A glutamate in a loop just past a helix is the most distinctive residue of this site, with several side chains of the starting antibody converging on it. It belongs to a Paracoccaceae protein annotated as a transcription regulator AsnC/Lrp ligand binding domain-containing protein, and the binder is an antibody Fv.

Target sequence: MTTPLFVQVRCKPGTTYDVAGQINLREFHSELYSTSGEFDLLVKIYPPEGRDIGHFVDESFGGIEGIERTLTTLTFKAF

Starting design: VH: QVQLQQSGPEVVKPGASVKMSCKASGYTSTSHHMHWVRQKPGQGLDWIGYIFPFDGTADYDEKFKGKATLTSDTSTSTAYMELSSLRSEDTAVYYCARKDPSNLDKDGKYYWGQGTLVTVSS VL: DIVMTQSPDSLAVSLGERVTMNCKSSQSLLFSNIKKNALAWYQQKPGQSPKLLIYWASDRASGVPDRFSGSGSGTDFTLTISSVQAEDVAVYYCQQAYSGYTFGGGTKLEIK

Co-folded model of the target and the binder:
Amino acid sequence: MTTPLFVQVRCKPGTTYDVAGQINLREFHSELYSTSGEFDLLVKIYPPEGRDIGHFVDESFGGIEGIERTLTTLTFKAF
Amino acid sequence: QVQLQQSGPEVVKPGASVKMSCKASGYTSTSHHMHWVRQKPGQGLDWIGYIFPFDGTADYDEKFKGKATLTSDTSTSTAYMELSSLRSEDTAVYYCARKDPSNLDKDGKYYWGQGTLVTVSS
Amino acid sequence: DIVMTQSPDSLAVSLGERVTMNCKSSQSLLFSNIKKNALAWYQQKPGQSPKLLIYWASDRASGVPDRFSGSGSGTDFTLTISSVQAEDVAVYYCQQAYSGYTFGGGTKLEIK
């Protein structure tokens, strides 16, 4: 049973809505939010069974313009 | 090759509900959106909403909130749409559609189901 | 909500003619930092599901003949068929994907 990944996305100044639009068009996310603090977006995703998580995240976000960096948070159990 | 097989046509009376299905085969992914689109006879396309099948998260166009309910069964690779309180103006073909998950670097091609005709007749 | 308006409602042209149809959105579809418009064109032949022709306003989808081209930016978009062929008889829809998903009302193409 797969638990979600949460990916925080730091966007270049002024690009957050453009980045969110590009993510929306990729359609790999369960949920997508704008956030305050050090990151600008929060993305909830579920990697396919058996996929390398690092590769899945890299492929999912690859080529999206305006991303400075990402921080991926694994989860282990839902309560 | 991805194929989306939709359930057969339905004839129902006003006020009834209908639940239709869209089964993915040939390639199965619960990690990407499944869209639903309505087309009334002789008219254009209306986006209804999408579901993320793995966790059941759904988003709806405003005019379909309360009318359409999207669900999924990941064990059978099947998405469902239920339409409630049907009226004659709900007579339409209803399509499911999904992007090719293997082509994430392009804003590309959707695979479409064949459509399910719902006829609301008194 | 973004409203998509297509014109004309229908066209009748001779084989080999150039056809232009228009799509207008109630607000800009431009992602200004990447300079791309979230606008697609679909072809739907009688009895068939829609088929993607153009995405990002001007990019042809795989397998779409060169006679189909898209242009425009912001709120005004155009689909052009440079030399209409018999198999192009269809209804053509634009679709925005900037915020939600909205189709235009369609333009019906016929051969006279």

Structures and outcomes alike were computed, so each verdict reflects a prediction rather than an assay. Binder residues carry H: for the heavy chain or L: for the light, numbered sequentially along each chain; target residues have no prefix.

The glutamate, E27, began with hydrogen bonds to H:H35, H:Y110 and L:Y101. On one side, CDR-H2 covered H29, S30 and Y46. On the other, the light chain met the helix bearing D18, G21, Q22 and L25. Each variant was built on, and compared with, the best design so far, called the template.

The first variant combined H:F54L with L:N33T and was favored by the calculation. The leucine in CDR-H2 stayed against Y46 but gave up T2. In CDR-L1, threonine lost asparagine's side-chain hydrogen bonds to G14 and D18, kept the backbone bond to D18, and gained a bond to Q22 and contact with E65. Nearby, L:S32 bonded to D18 and L:F31 reached L25. The loop may have settled better along the helix, though neither edit was tested alone. This became the template.

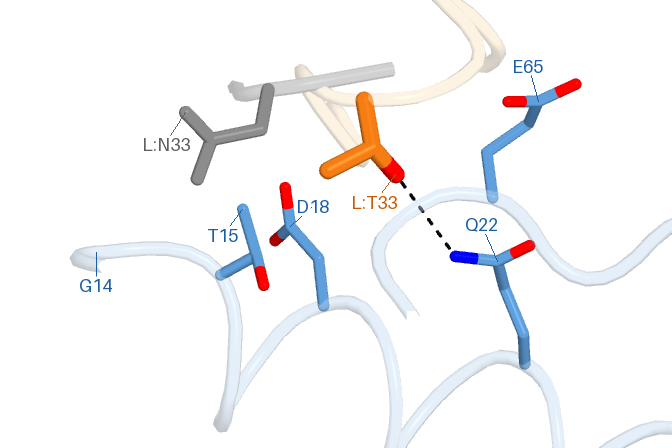
L:N33T with G14, T15, D18, Q22 and E65, showing the old side chain in gray, the new one in orange and target residues in blue. Each close-up shows one of several predicted models, with close polar atoms joined by dashes; a bond that most other predictions lack is treated as absent in the text.

L:Y101R, in CDR-L3, made no clear difference. A salt bridge replaced tyrosine's hydrogen bond to E27. With the carboxylate already well supplied with partners, an added charge perhaps had little to offer.

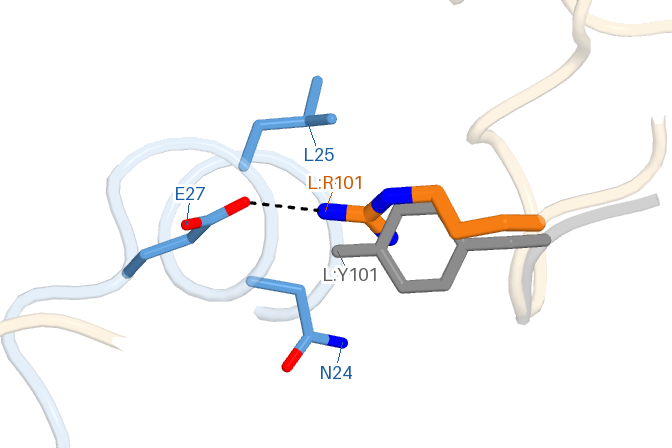
L:Y101R with N24, L25 and E27.

The calculation disfavored H:F52N with H:T57Y. In CDR-H2, phenylalanine had rested on H29, S30 and Y46, whereas asparagine only grazed the first two. Tyrosine lay against S30 and E31 but lacked threonine's hydrogen bond to S30, and H:D55 lost its bond to Y46. New CDR-H3 contacts with L25 and R26 apparently could not compensate.

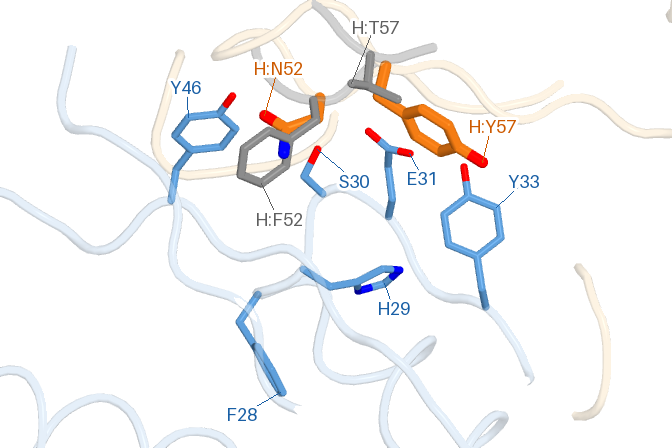
H:F52N and H:T57Y with H29, S30, E31 and Y46.

L:L30F left the prediction essentially unchanged. Neither side chain at this CDR-L1 position made lasting contact with the target, so the extra bulk had no evident use.

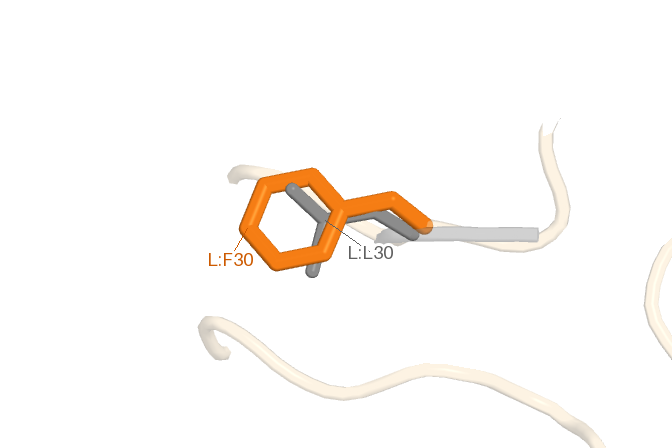
L:L30F, with no target residue close enough to be drawn.

Pairing H:F52N with H:K99Y was strongly disfavored. Asparagine bonded to the backbone of H29 but again lacked the ring's broad contact, and H:D55 lost its salt bridge to K44 and its bond to Y46. In CDR-H3, lysine had lain against E27 and bonded to the L25 backbone; tyrosine merely brushed E27. Either edit, or both, could explain the drop.

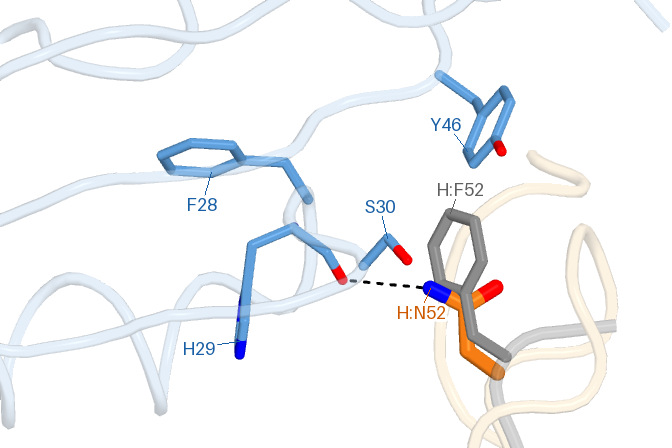
H:F52N with F28, H29, S30 and Y46.

L:F31S with L:S99R was also heavily disfavored by the calculation. Serine traded phenylalanine's cover of D18, G21 and L25 for a hydrogen bond to D18, and L:T33 let go of Q22. The CDR-L3 arginine made firmer contact with Y17 than its predecessor had. Glycine leaves a flat patch on a helix that suits a ring, so uncovering G21 was a plausible cost, though the edits were not separated.

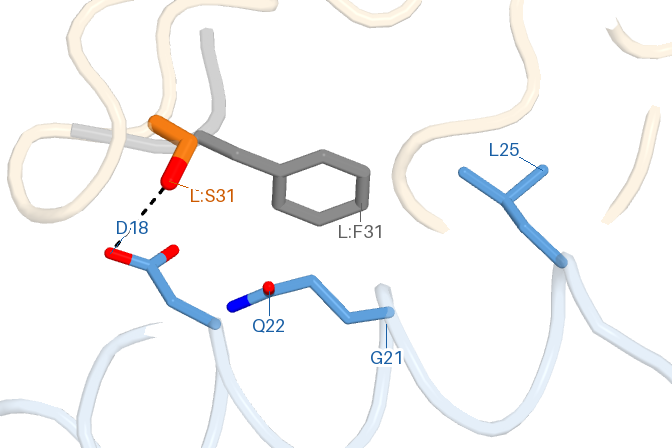
L:F31S with D18, G21, Q22 and L25.

The calculation favored H:D107F. The CDR-H3 aspartate had made no stable contact, whereas phenylalanine settled against L25. H:K99 meanwhile exchanged its bond to the L25 backbone for contact with R26. Covering more of this hydrophobic side chain probably accounted for the gain, and the edit was carried into the template.

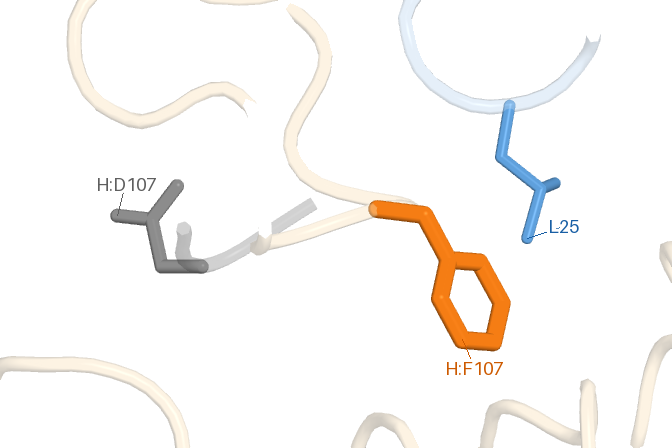
H:D107F with L25, the old binder laid onto the new pose.

L:F31W was disfavored. Tryptophan retained D18, G21 and L25 and added Q22, but L:S32 lost a bond to D18 as L:T33 gained one, and H:K99 and H:L104 came away from R26. The larger ring may have shifted the fit, showing that a wider reach need not improve an interface.

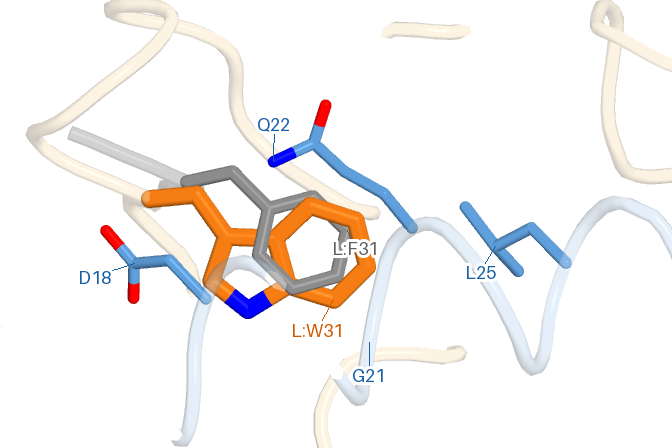
L:F31W with D18, G21, Q22 and L25.

For H:Y50D with H:L104F, the calculation showed no preference. The CDR-H2 tyrosine had only skimmed H29 and S30, and aspartate made no steady contact. In CDR-H3, phenylalanine kept leucine's contact with R26 but not S60, and the salt bridge from H:D105 to R26 disappeared without an evident net cost.

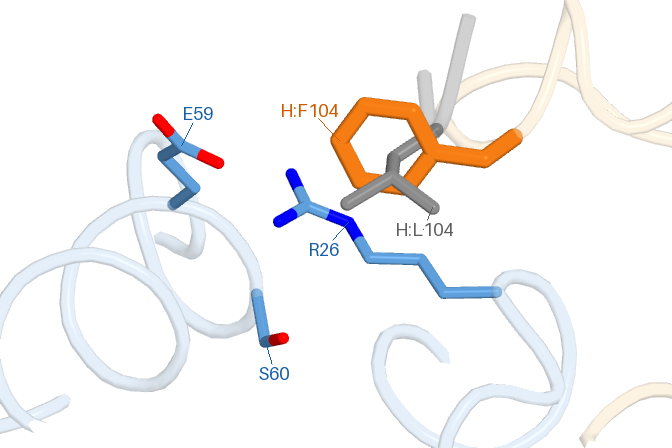
H:L104F with R26, E59 and S60.

Next came H:K109W with L:D59T, which the calculation favored. Tryptophan in CDR-H3 just brushed E27, where lysine had made no steady contact, and the CDR-L2 position stayed off the target. H:H33 gained contact with H29, while H:Y110 lost its bond to E27. These contacts do not explain the improvement or show which edit mattered. Both joined the template.

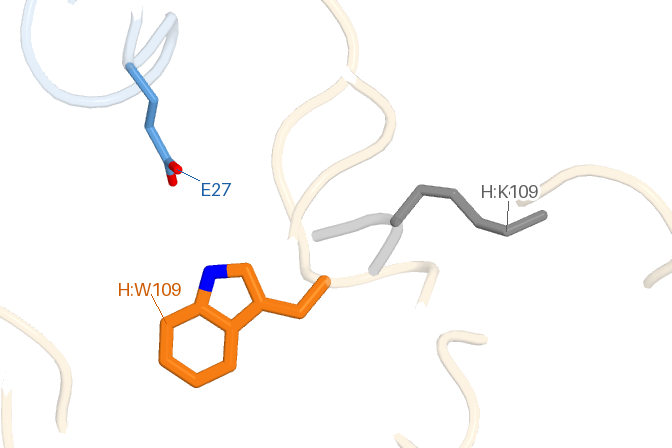
H:K109W with E27, the old binder laid onto the new pose.

H:H33N with H:F52K was strongly disfavored. The CDR-H1 histidine had lain against E27 and H29 and bonded to the H29 backbone; asparagine engaged only E27. Lysine bonded to the S30 backbone in place of phenylalanine's broad contact. H:L54 also left Y46, and H:D55 lost K44. Removing both rings probably loosened the whole patch around H29.

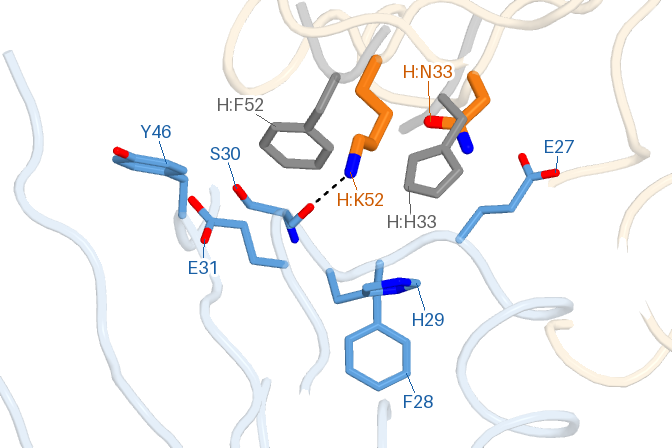
H:H33N and H:F52K with E27, H29, S30 and Y46.

The calculation was indifferent to H:L54V. Valine sat against Y46 as leucine had, suggesting that a modest hydrophobic side chain sufficed there.

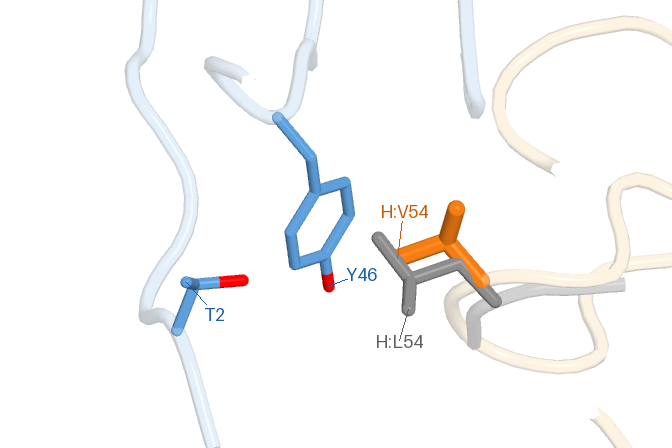
H:L54V with T2 and Y46.

L:I34K with L:Y101N came out about level with the template. In CDR-L1, lysine kept isoleucine's contact with Q22 but lost E65, forming no salt bridge, while L:T33 bonded to the E65 backbone. Asparagine no longer reached E27, which suggests that tyrosine's hydrogen bond was dispensable.

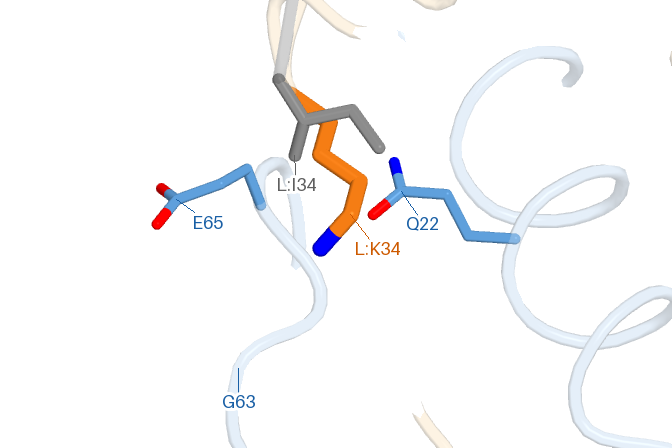
L:I34K with Q22, G63 and E65.

H:F52I with H:L54R was disfavored by the calculation. Isoleucine held only S30, giving up H29 and Y46, while arginine took over leucine's contact with Y46. H:H33 also lost its hold on H29. Hydrophobicity alone may not replace a flat ring at H:52, although the arginine could have contributed.

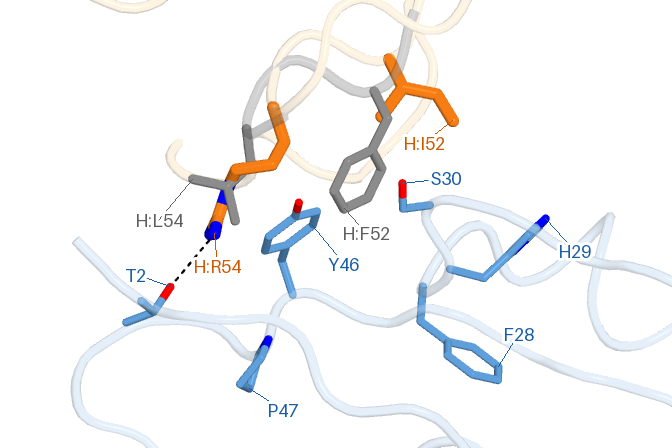
H:F52I and H:L54R with H29, S30 and Y46.

H:Y50L with L:A97L was neither favored nor disfavored. The heavy-chain leucine dropped tyrosine's faint contacts, while the CDR-L3 leucine pressed on L25, which alanine had only grazed. With L:F31, L:W56 and H:F107 already around it, L25 may have had little surface left to bury.

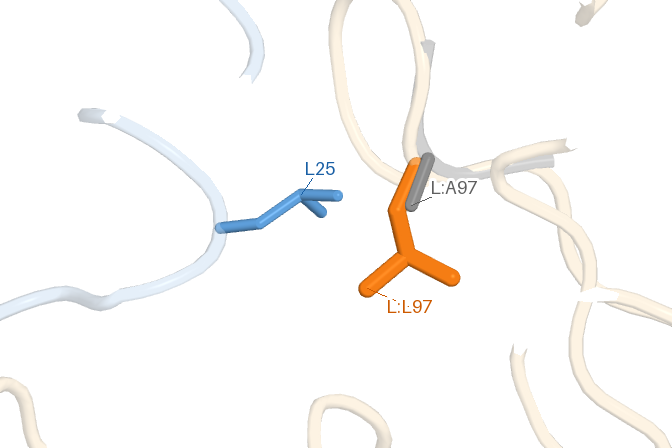
L:A97L with L25.

The calculation strongly disfavored H:D55Y with H:L104M. Aspartate had made hydrogen bonds to S30 and Y46 and a salt bridge to K44, despite lying near the like-charged E31. Tyrosine kept only nonpolar contact with Y46, and H:T57 lost its bond to S30. Methionine added F28 and F56 to leucine's contacts, so the broken polar network seems the likelier cause, though it was not isolated.

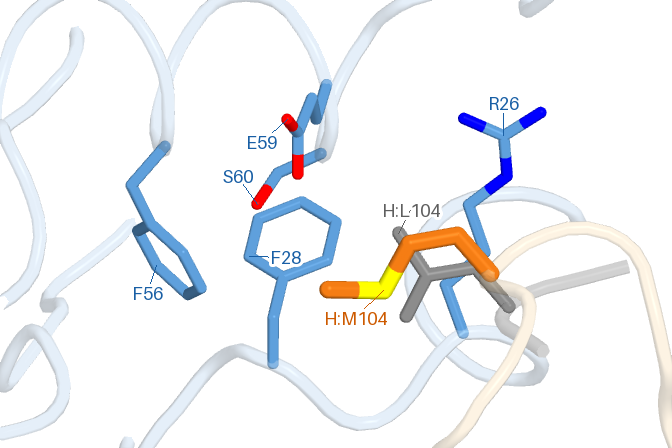
H:L104M with R26, F28, F56, E59 and S60.

H:S31E had no appreciable effect. The CDR-H1 serine had lightly touched E27, F28 and Y46; glutamate rested on P48 instead, with no partner for its charge.

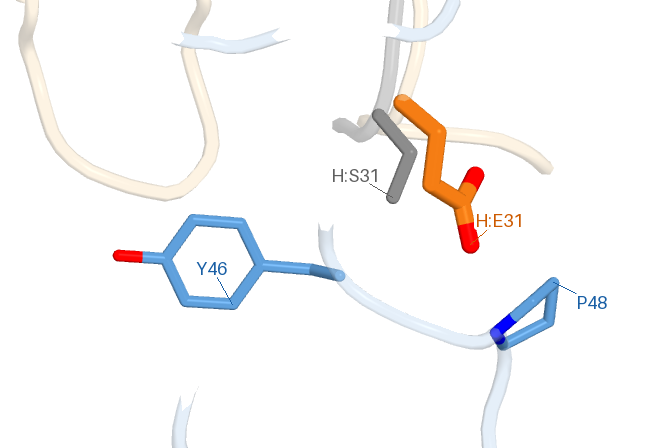
H:S31E with Y46 and P48.

With H:Y50W and L:Y101D, the prediction again held steady. Tryptophan skimmed H29 and S30 just as tyrosine had. Aspartate lost the hydrogen bond to E27, while H:H33 gained a backbone bond to that residue. Both edited positions appeared tolerant of very different side chains.

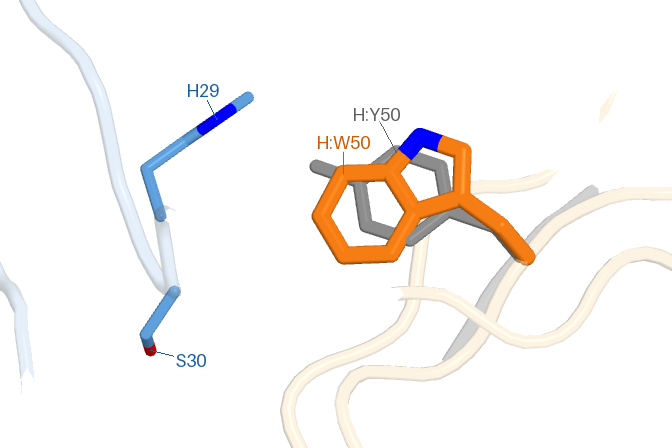
H:Y50W with H29 and S30.

The best design overall carried H:F54L, H:D107F, H:K109W, L:N33T and L:D59T. The calculation favored it over the start by a wide margin and predicted its interface with confidence.

Final design: VH: QVQLQQSGPEVVKPGASVKMSCKASGYTSTSHHMHWVRQKPGQGLDWIGYIFPLDGTADYDEKFKGKATLTSDTSTSTAYMELSSLRSEDTAVYYCARKDPSNLDKFGWYYWGQGTLVTVSS VL: DIVMTQSPDSLAVSLGERVTMNCKSSQSLLFSTIKKNALAWYQQKPGQSPKLLIYWASTRASGVPDRFSGSGSGTDFTLTISSVQAEDVAVYYCQQAYSGYTFGGGTKLEIK

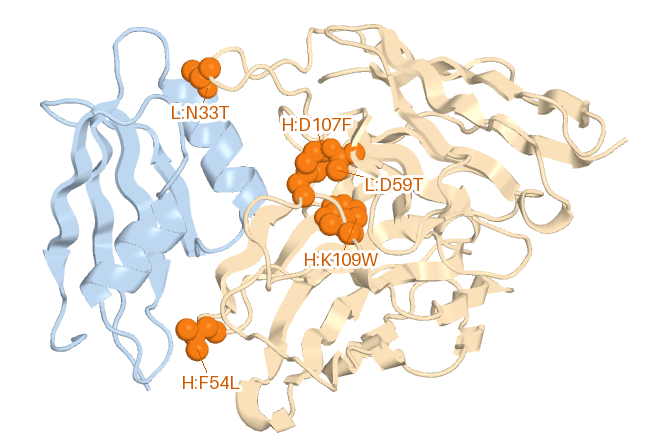
The final complex, with the target in pale blue, the binder in pale orange and side chains that differ from the start as orange spheres.

For this target, the predictions favor a binder that surrounds E27 and holds the surfaces on both sides. H:H32, H:H33, H:H35 and H:K99 met the E27 loop in the final model, whereas L:101 accepted neutral, positive or negative side chains. Toward the strands, the preferred arrangement was an aromatic ring at H:52 over H29, S30 and Y46, leucine or valine at H:54, and short polar side chains at H:55 and H:57, with aspartate at H:55 pairing with K44. Apart from the valine, that evidence came from paired edits.

Along the helix, the predictions favor phenylalanine at L:31 over G21, small polar residues at L:32 and L:33 for D18 and Q22, and a hydrophobic side chain such as H:F107 against L25. They also support keeping H:W109 and L:T59 together, for reasons the contacts left unclear. They argue against trading the rings at H:33, H:52 or L:31 for polar side chains, enlarging L:31 to tryptophan, and putting bulky aromatics at H:55, H:57 or H:99.